# A nanobody against a C-type lysozyme inhibitor domain-containing protein

The starting design is a 116-residue nanobody that sits across strands and loops of its target, a C-type lysozyme inhibitor domain-containing protein.

Target sequence: MNQVTAFGIAALCSASAAATDLTIHLKGNEPVKRMTVQFQCDAQATAMGLPSGVFAVEYLNGAGNHLAVVPVKENSMIFVTVPSGSGAKYASAQYTWWDAGSRGTTFASDFPGLKGSSSCHRVK

Starting design: QLQLVESGGGLVQAGGSMRLSCAASGTITNYEMGWHRQAPGKQRELVAKILAGGAYYDDSVKGRFTISRDNTKNTVYLQMNSLKVEDTAVYYCAAQSMIDIDYVYWGQGTQVTVSS

Every structure and binding effect described here is a computational prediction, not a measurement. Numbering is sequential along each chain, without an antibody scheme, and residues are the binder's unless marked as the target's.

In CDR1, Thr29 hydrogen-bonds to target Glu30, and Glu32 to target Thr81. In CDR2, Lys49, Leu51 and Tyr56 meet the target's Val82–Gly87 loop. In CDR3, Gln96 bonds to that loop, Met98, Ile99 and Ile101 lie against the target's strands, and Asp102 bonds to target Ser102.

## The target's strands and the Pro83 loop

Does M98S improve predicted binding, or is it a liability?

Result: It is a liability. Met98 rests against target His66 and Ala88, whereas the serine mutant has no reliably modelled position on the target. A short polar side chain probably cannot replace methionine's long, nonpolar reach.

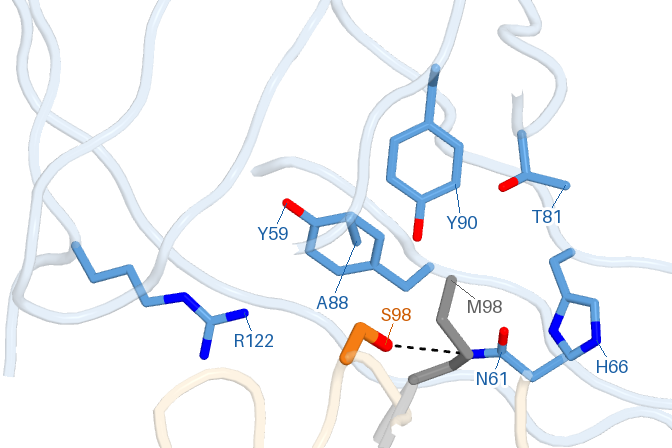
M98S, with the old side chain gray, the new one orange and target residues, including His66 and Ala88, blue. Throughout, dashed lines are the polar contacts of just the one model drawn; the discussion ignores those that don't recur across predictions.

Is the L51G mutant expected to keep, gain or lose binding?

Result: It is likely to gain binding, and becomes the best design so far. Leucine's contacts with target Val82 and Pro83 disappear, as does some packing by Thr29 and Tyr56. In exchange, Asn30 bonds to target Glu30, Lys49 bonds to the backbone of target Gly87, and framework Leu46 meets target Gly85. Removing bulk may let the binder settle differently against the loop.

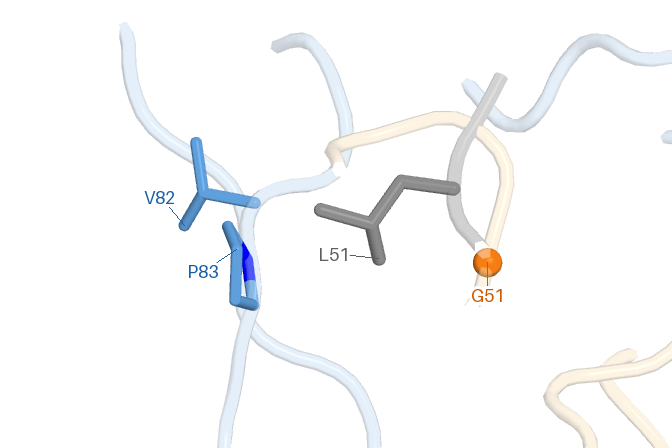
L51G beside target Val82 and Pro83.

What happens to affinity when I101Y is introduced?

Result: Predicted affinity falls sharply. Ile101 in CDR3 fits among target Gly87, Ala88 and Asp99 through Gly101. With tyrosine, no dependable binding arrangement emerges, suggesting that its rigid ring is too large for this space.

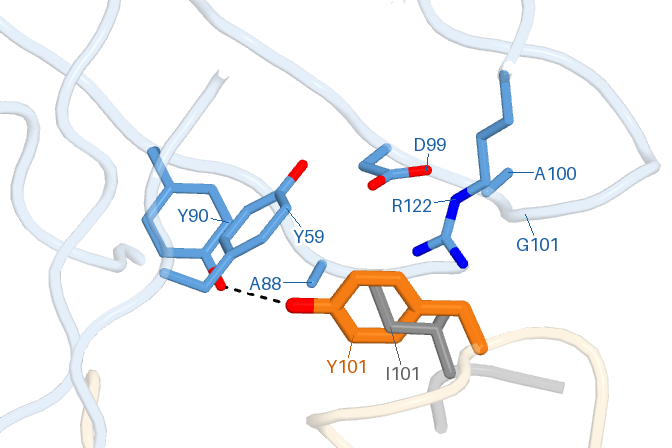
I101Y near target Ala88, Tyr90, Asp99 and Gly101.

Are G54D and A55V together favourable for binding?

Result: No, they are predicted to be highly unfavourable. Both original CDR2 residues only graze target Pro83, and the mutant cannot be placed with confidence. Losing glycine's flexibility or adding a branched side chain could distort CDR2, but neither change is tested alone.

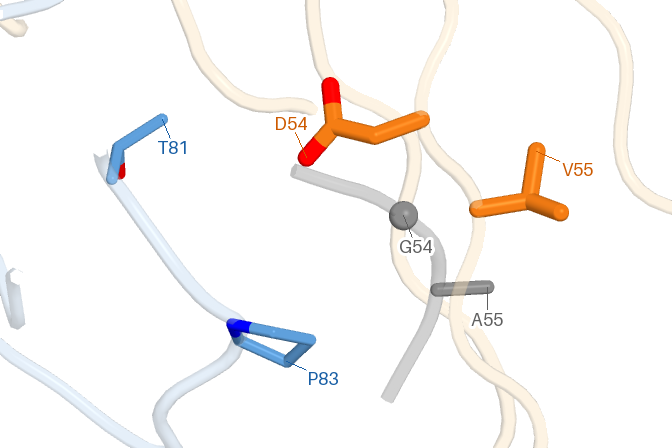
G54D and A55V with target Thr81 and Pro83.

How does A52S change binding?

Result: It boosts predicted binding and is carried forward. Alanine and serine both sit lightly against target Gly64, His66 and Thr81, so the contacts do not explain the gain. A small hydroxyl group may suit these partly polar surroundings.

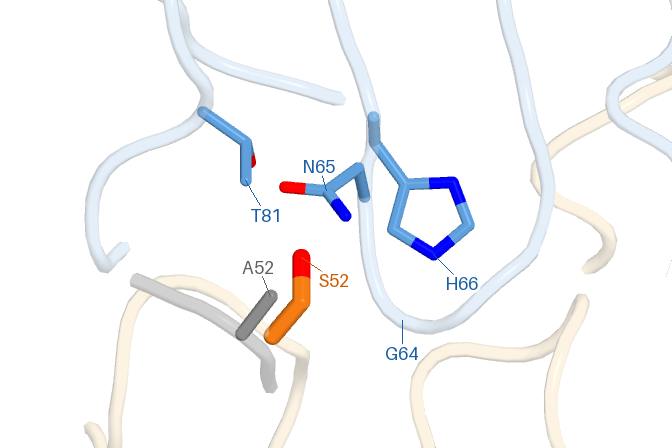
A52S near target Gly64, His66 and Thr81.

## Around target Thr81 and Ser102

Do E32Y and D102N together leave affinity intact?

Result: No, computed affinity drops steeply. Glu32 only brushes target Thr81 and Gly87 at this stage, while tyrosine bonds to Thr81 and leans on target Ala88. Asn102 keeps aspartate's bond to the backbone of target Ser102 but loses the one to its side chain. Lys49, Ser52 and Asp100 gain contacts, yet Thr29 loses its backbone bond to target His66 and Gln96 lets go of target Gly87. The drop cannot be assigned to either change alone.

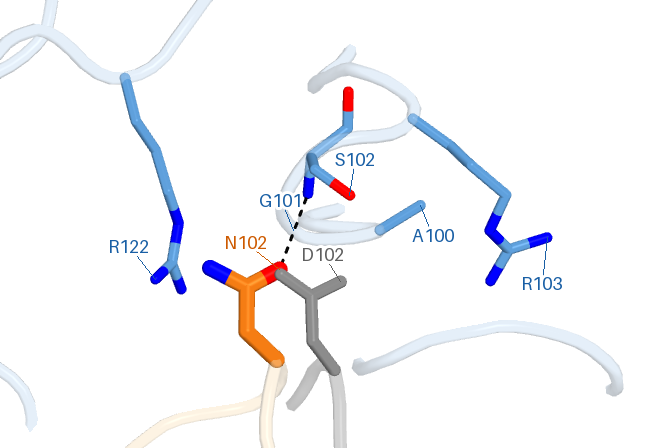
D102N near target Gly101, Ser102 and Arg103.

Does E32Q improve binding, or is it a liability?

Result: It improves modelled binding and joins the best design so far. Glutamine turns glutamate's faint contact into a hydrogen bond with the backbone of target Gly87, plausibly because an amide can donate a hydrogen bond where a carboxylate cannot. Asn30 also settles against target His66, although Gln96 loses its bond to target Gly87 and Asp102 its packing against target Gly101.

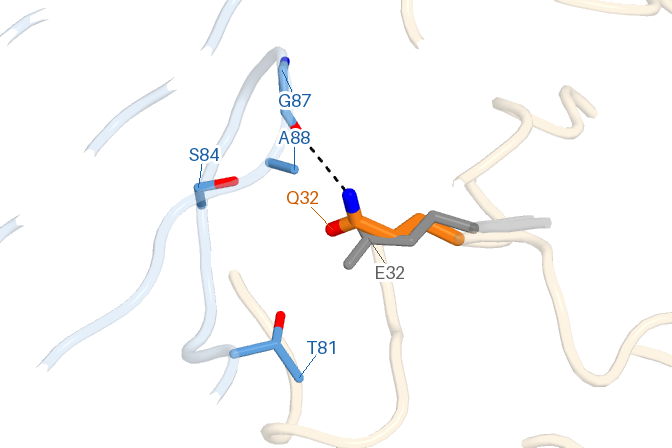
E32Q with target Thr81, Ser84, Gly87 and Ala88.

Should the G53K mutant keep, gain or lose binding?

Result: It is expected to lose binding by a wide margin. Gly53 in CDR2 skims target Thr81, Val82 and Pro83, and the lysine mutant finds no convincing placement. There is probably too little room for a long, charged side chain.

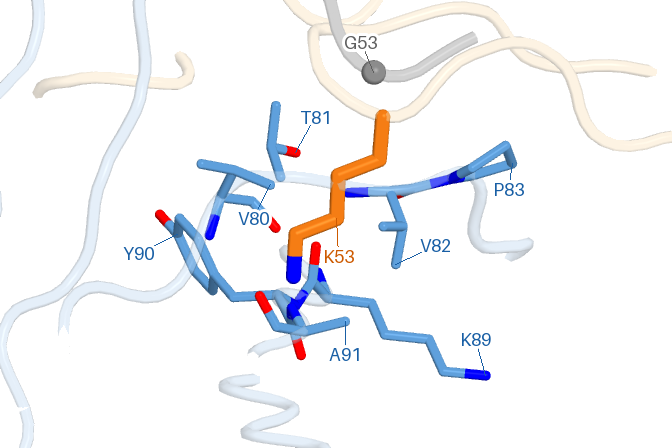
G53K laid onto the earlier design's pose, near target Thr81, Val82 and Pro83.

## CDR3 on the strands, and the edge of CDR2

What happens to affinity with M98A?

Result: Predicted affinity falls a long way. Alanine touches target Asn61 but gives up methionine's contacts with target His66 and Ala88. Extra packing by Ile99, Ile101 and Asp102 does not compensate, which suggests that filling methionine's site matters more.

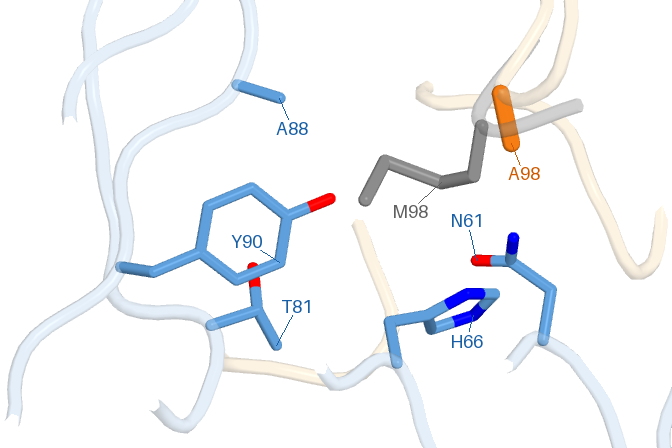
M98A among target Asn61, His66 and Ala88.

Is the combination of I99F and I101L favourable?

Result: Yes, it is predicted to be favourable, and both changes are kept. Phe99 retains isoleucine's contact with target Asn61 and adds target Lys33, whose long side chain can offer a ring some nonpolar surface. Position 101 shifts from target Ala100 and Gly101 to target Ala88 and Asp99. Either change, or both, could supply the gain.

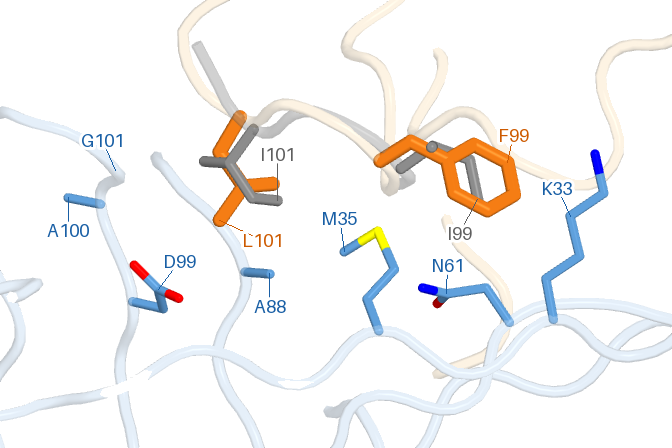
I99F and I101L with target Lys33, Asn61, Ala88 and Asp99.

How does A55D affect binding?

Result: It leaves computed binding about as it is, and Ala55 stays. Either residue makes only glancing contact with target Pro83, though Tyr56 loses its packing there in the mutant. This edge of CDR2 seems exposed enough to tolerate a charge.

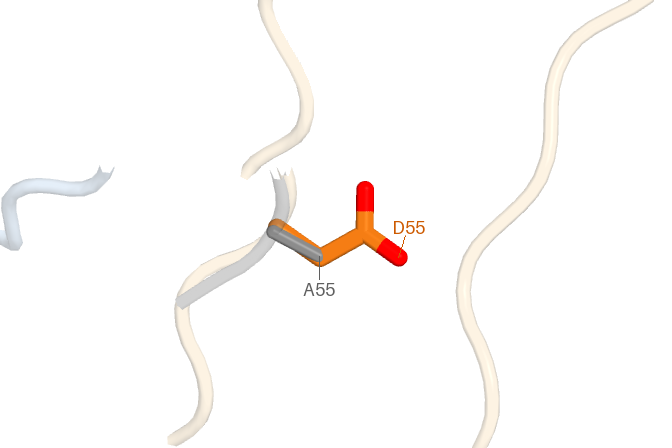
A55D, with no target residue close enough to be drawn.

Does D102L leave affinity intact?

Result: No, predicted affinity drops. Asp102 lies against target Gly101 and bonds to both the backbone and side chain of target Ser102. Leucine still touches that serine but makes neither bond, the likely cause of the decline. Thr29 also loses its bond to target Glu30.

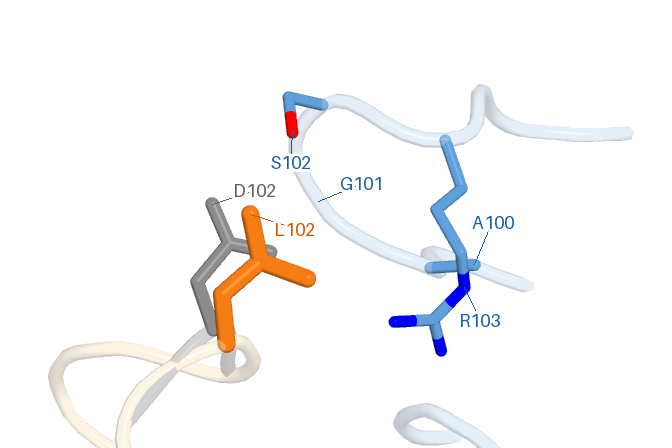
D102L beside target Gly101, Ser102 and Arg103.

## Around target Asn61 and His66

Does F99G improve binding, or is it a liability?

Result: It is a predicted liability. The ring's packing against target Lys33 and Asn61 vanishes, and glycine only grazes target Met35. This patch of the strands is presumably left uncovered.

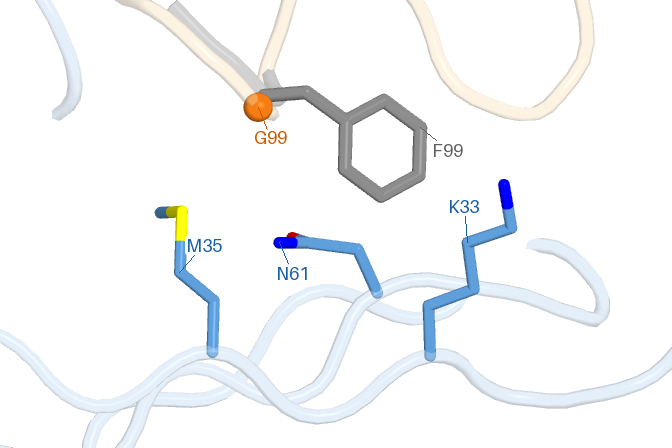
F99G with target Lys33, Met35 and Asn61.

Is the F99V mutant expected to keep, gain or lose binding?

Result: A large loss is expected. Valine also misses target Lys33 and Asn61 and scarcely reaches target Met35, while Asn30 loses its bond to target Glu30. Being nonpolar is apparently not enough here. The contacts at position 99 alone do not explain why valine fares worse than glycine.

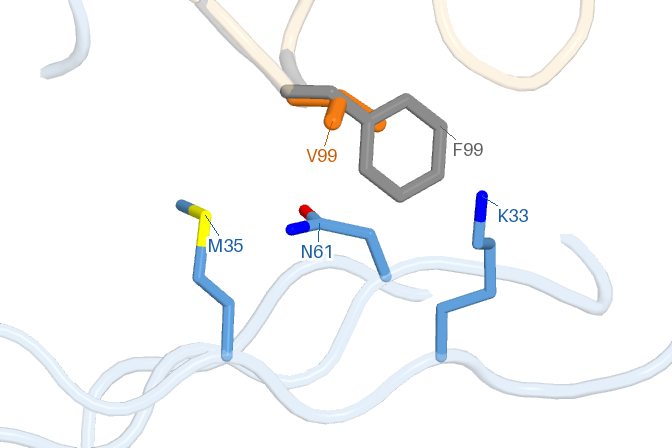
F99V with target Lys33, Met35 and Asn61.

What happens to affinity when N30S is introduced?

Result: Modelled affinity falls. Asn30 in CDR1 bonds to target Glu30, His66 and the backbone of Gly62, and also rests on that histidine. Serine keeps only the bond to target Glu30, probably because its short hydroxyl side chain cannot bridge these partners as an amide does.

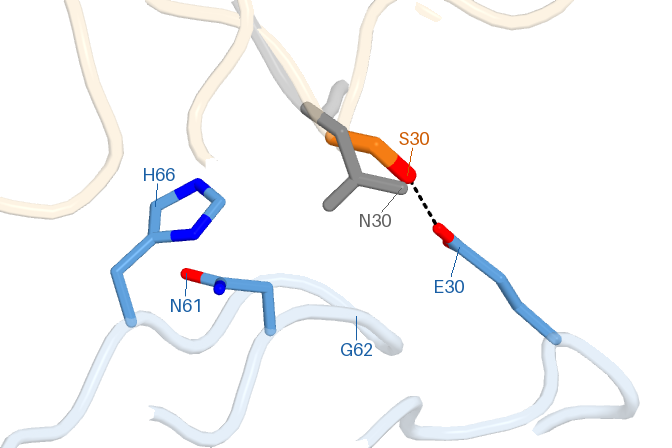
N30S near target Glu30, Gly62 and His66.

Is M98I a favourable change?

Result: No, it is predicted to be unfavourable. Isoleucine keeps contact with target His66 but trades target Ala88 for Asn61, while Leu101 gains packing against target Gly101. Methionine's flexible, unbranched chain seems to reach where the shorter replacements cannot.

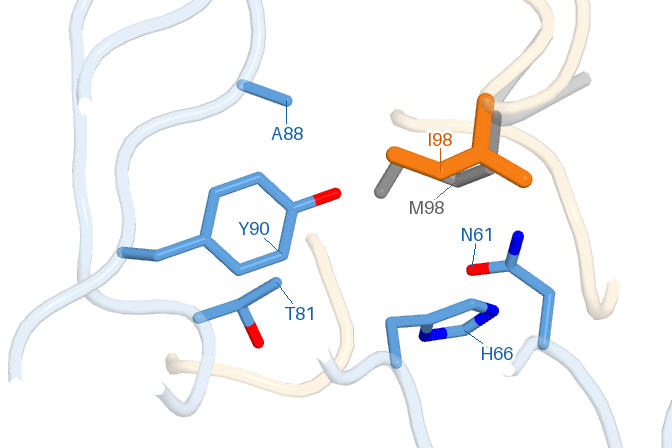
M98I among target Asn61, His66 and Ala88.

## The whole interface

The best design overall carries E32Q, L51G, A52S, I99F and I101L. It is predicted to bind far better than the start, with a confidently modelled interface.

Final design: QLQLVESGGGLVQAGGSMRLSCAASGTITNYQMGWHRQAPGKQRELVAKIGSGGAYYDDSVKGRFTISRDNTKNTVYLQMNSLKVEDTAVYYCAAQSMFDLDYVYWGQGTQVTVSS

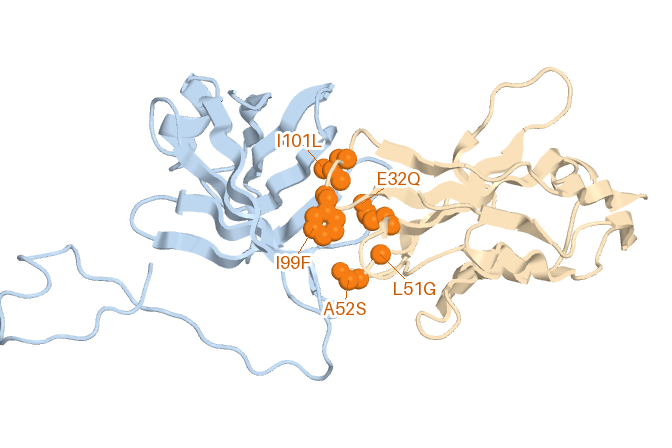
The final complex, with the target pale blue, the binder pale orange and side chains that differ from the start as orange spheres.

Across the target's strands, the predictions favour nonpolar CDR3 side chains of particular shapes: flexible Met98 against target His66 and Ala88, aromatic Phe99 against target Lys33 and Asn61, and medium-sized Leu101 against target Ala88 and Asp99.

Around them, they favour hydrogen bonding: an amide at 30 to bridge target Glu30, Gly62 and His66, another at 32 for the backbone of target Gly87, and aspartate at 102 for target Ser102. Thr29 and Lys49 add bonds, though neither is varied. In CDR2 they favour small residues at 51 through 53, with Ser52 and the Gly53 backbone both bonding to target Thr81 in the final model.

The predictions argue against shorter side chains at 30, 98 or 99, lysine at 53, tyrosine at 101 and leucine at 102. They also disfavour the pairs G54D with A55V and E32Y with D102N.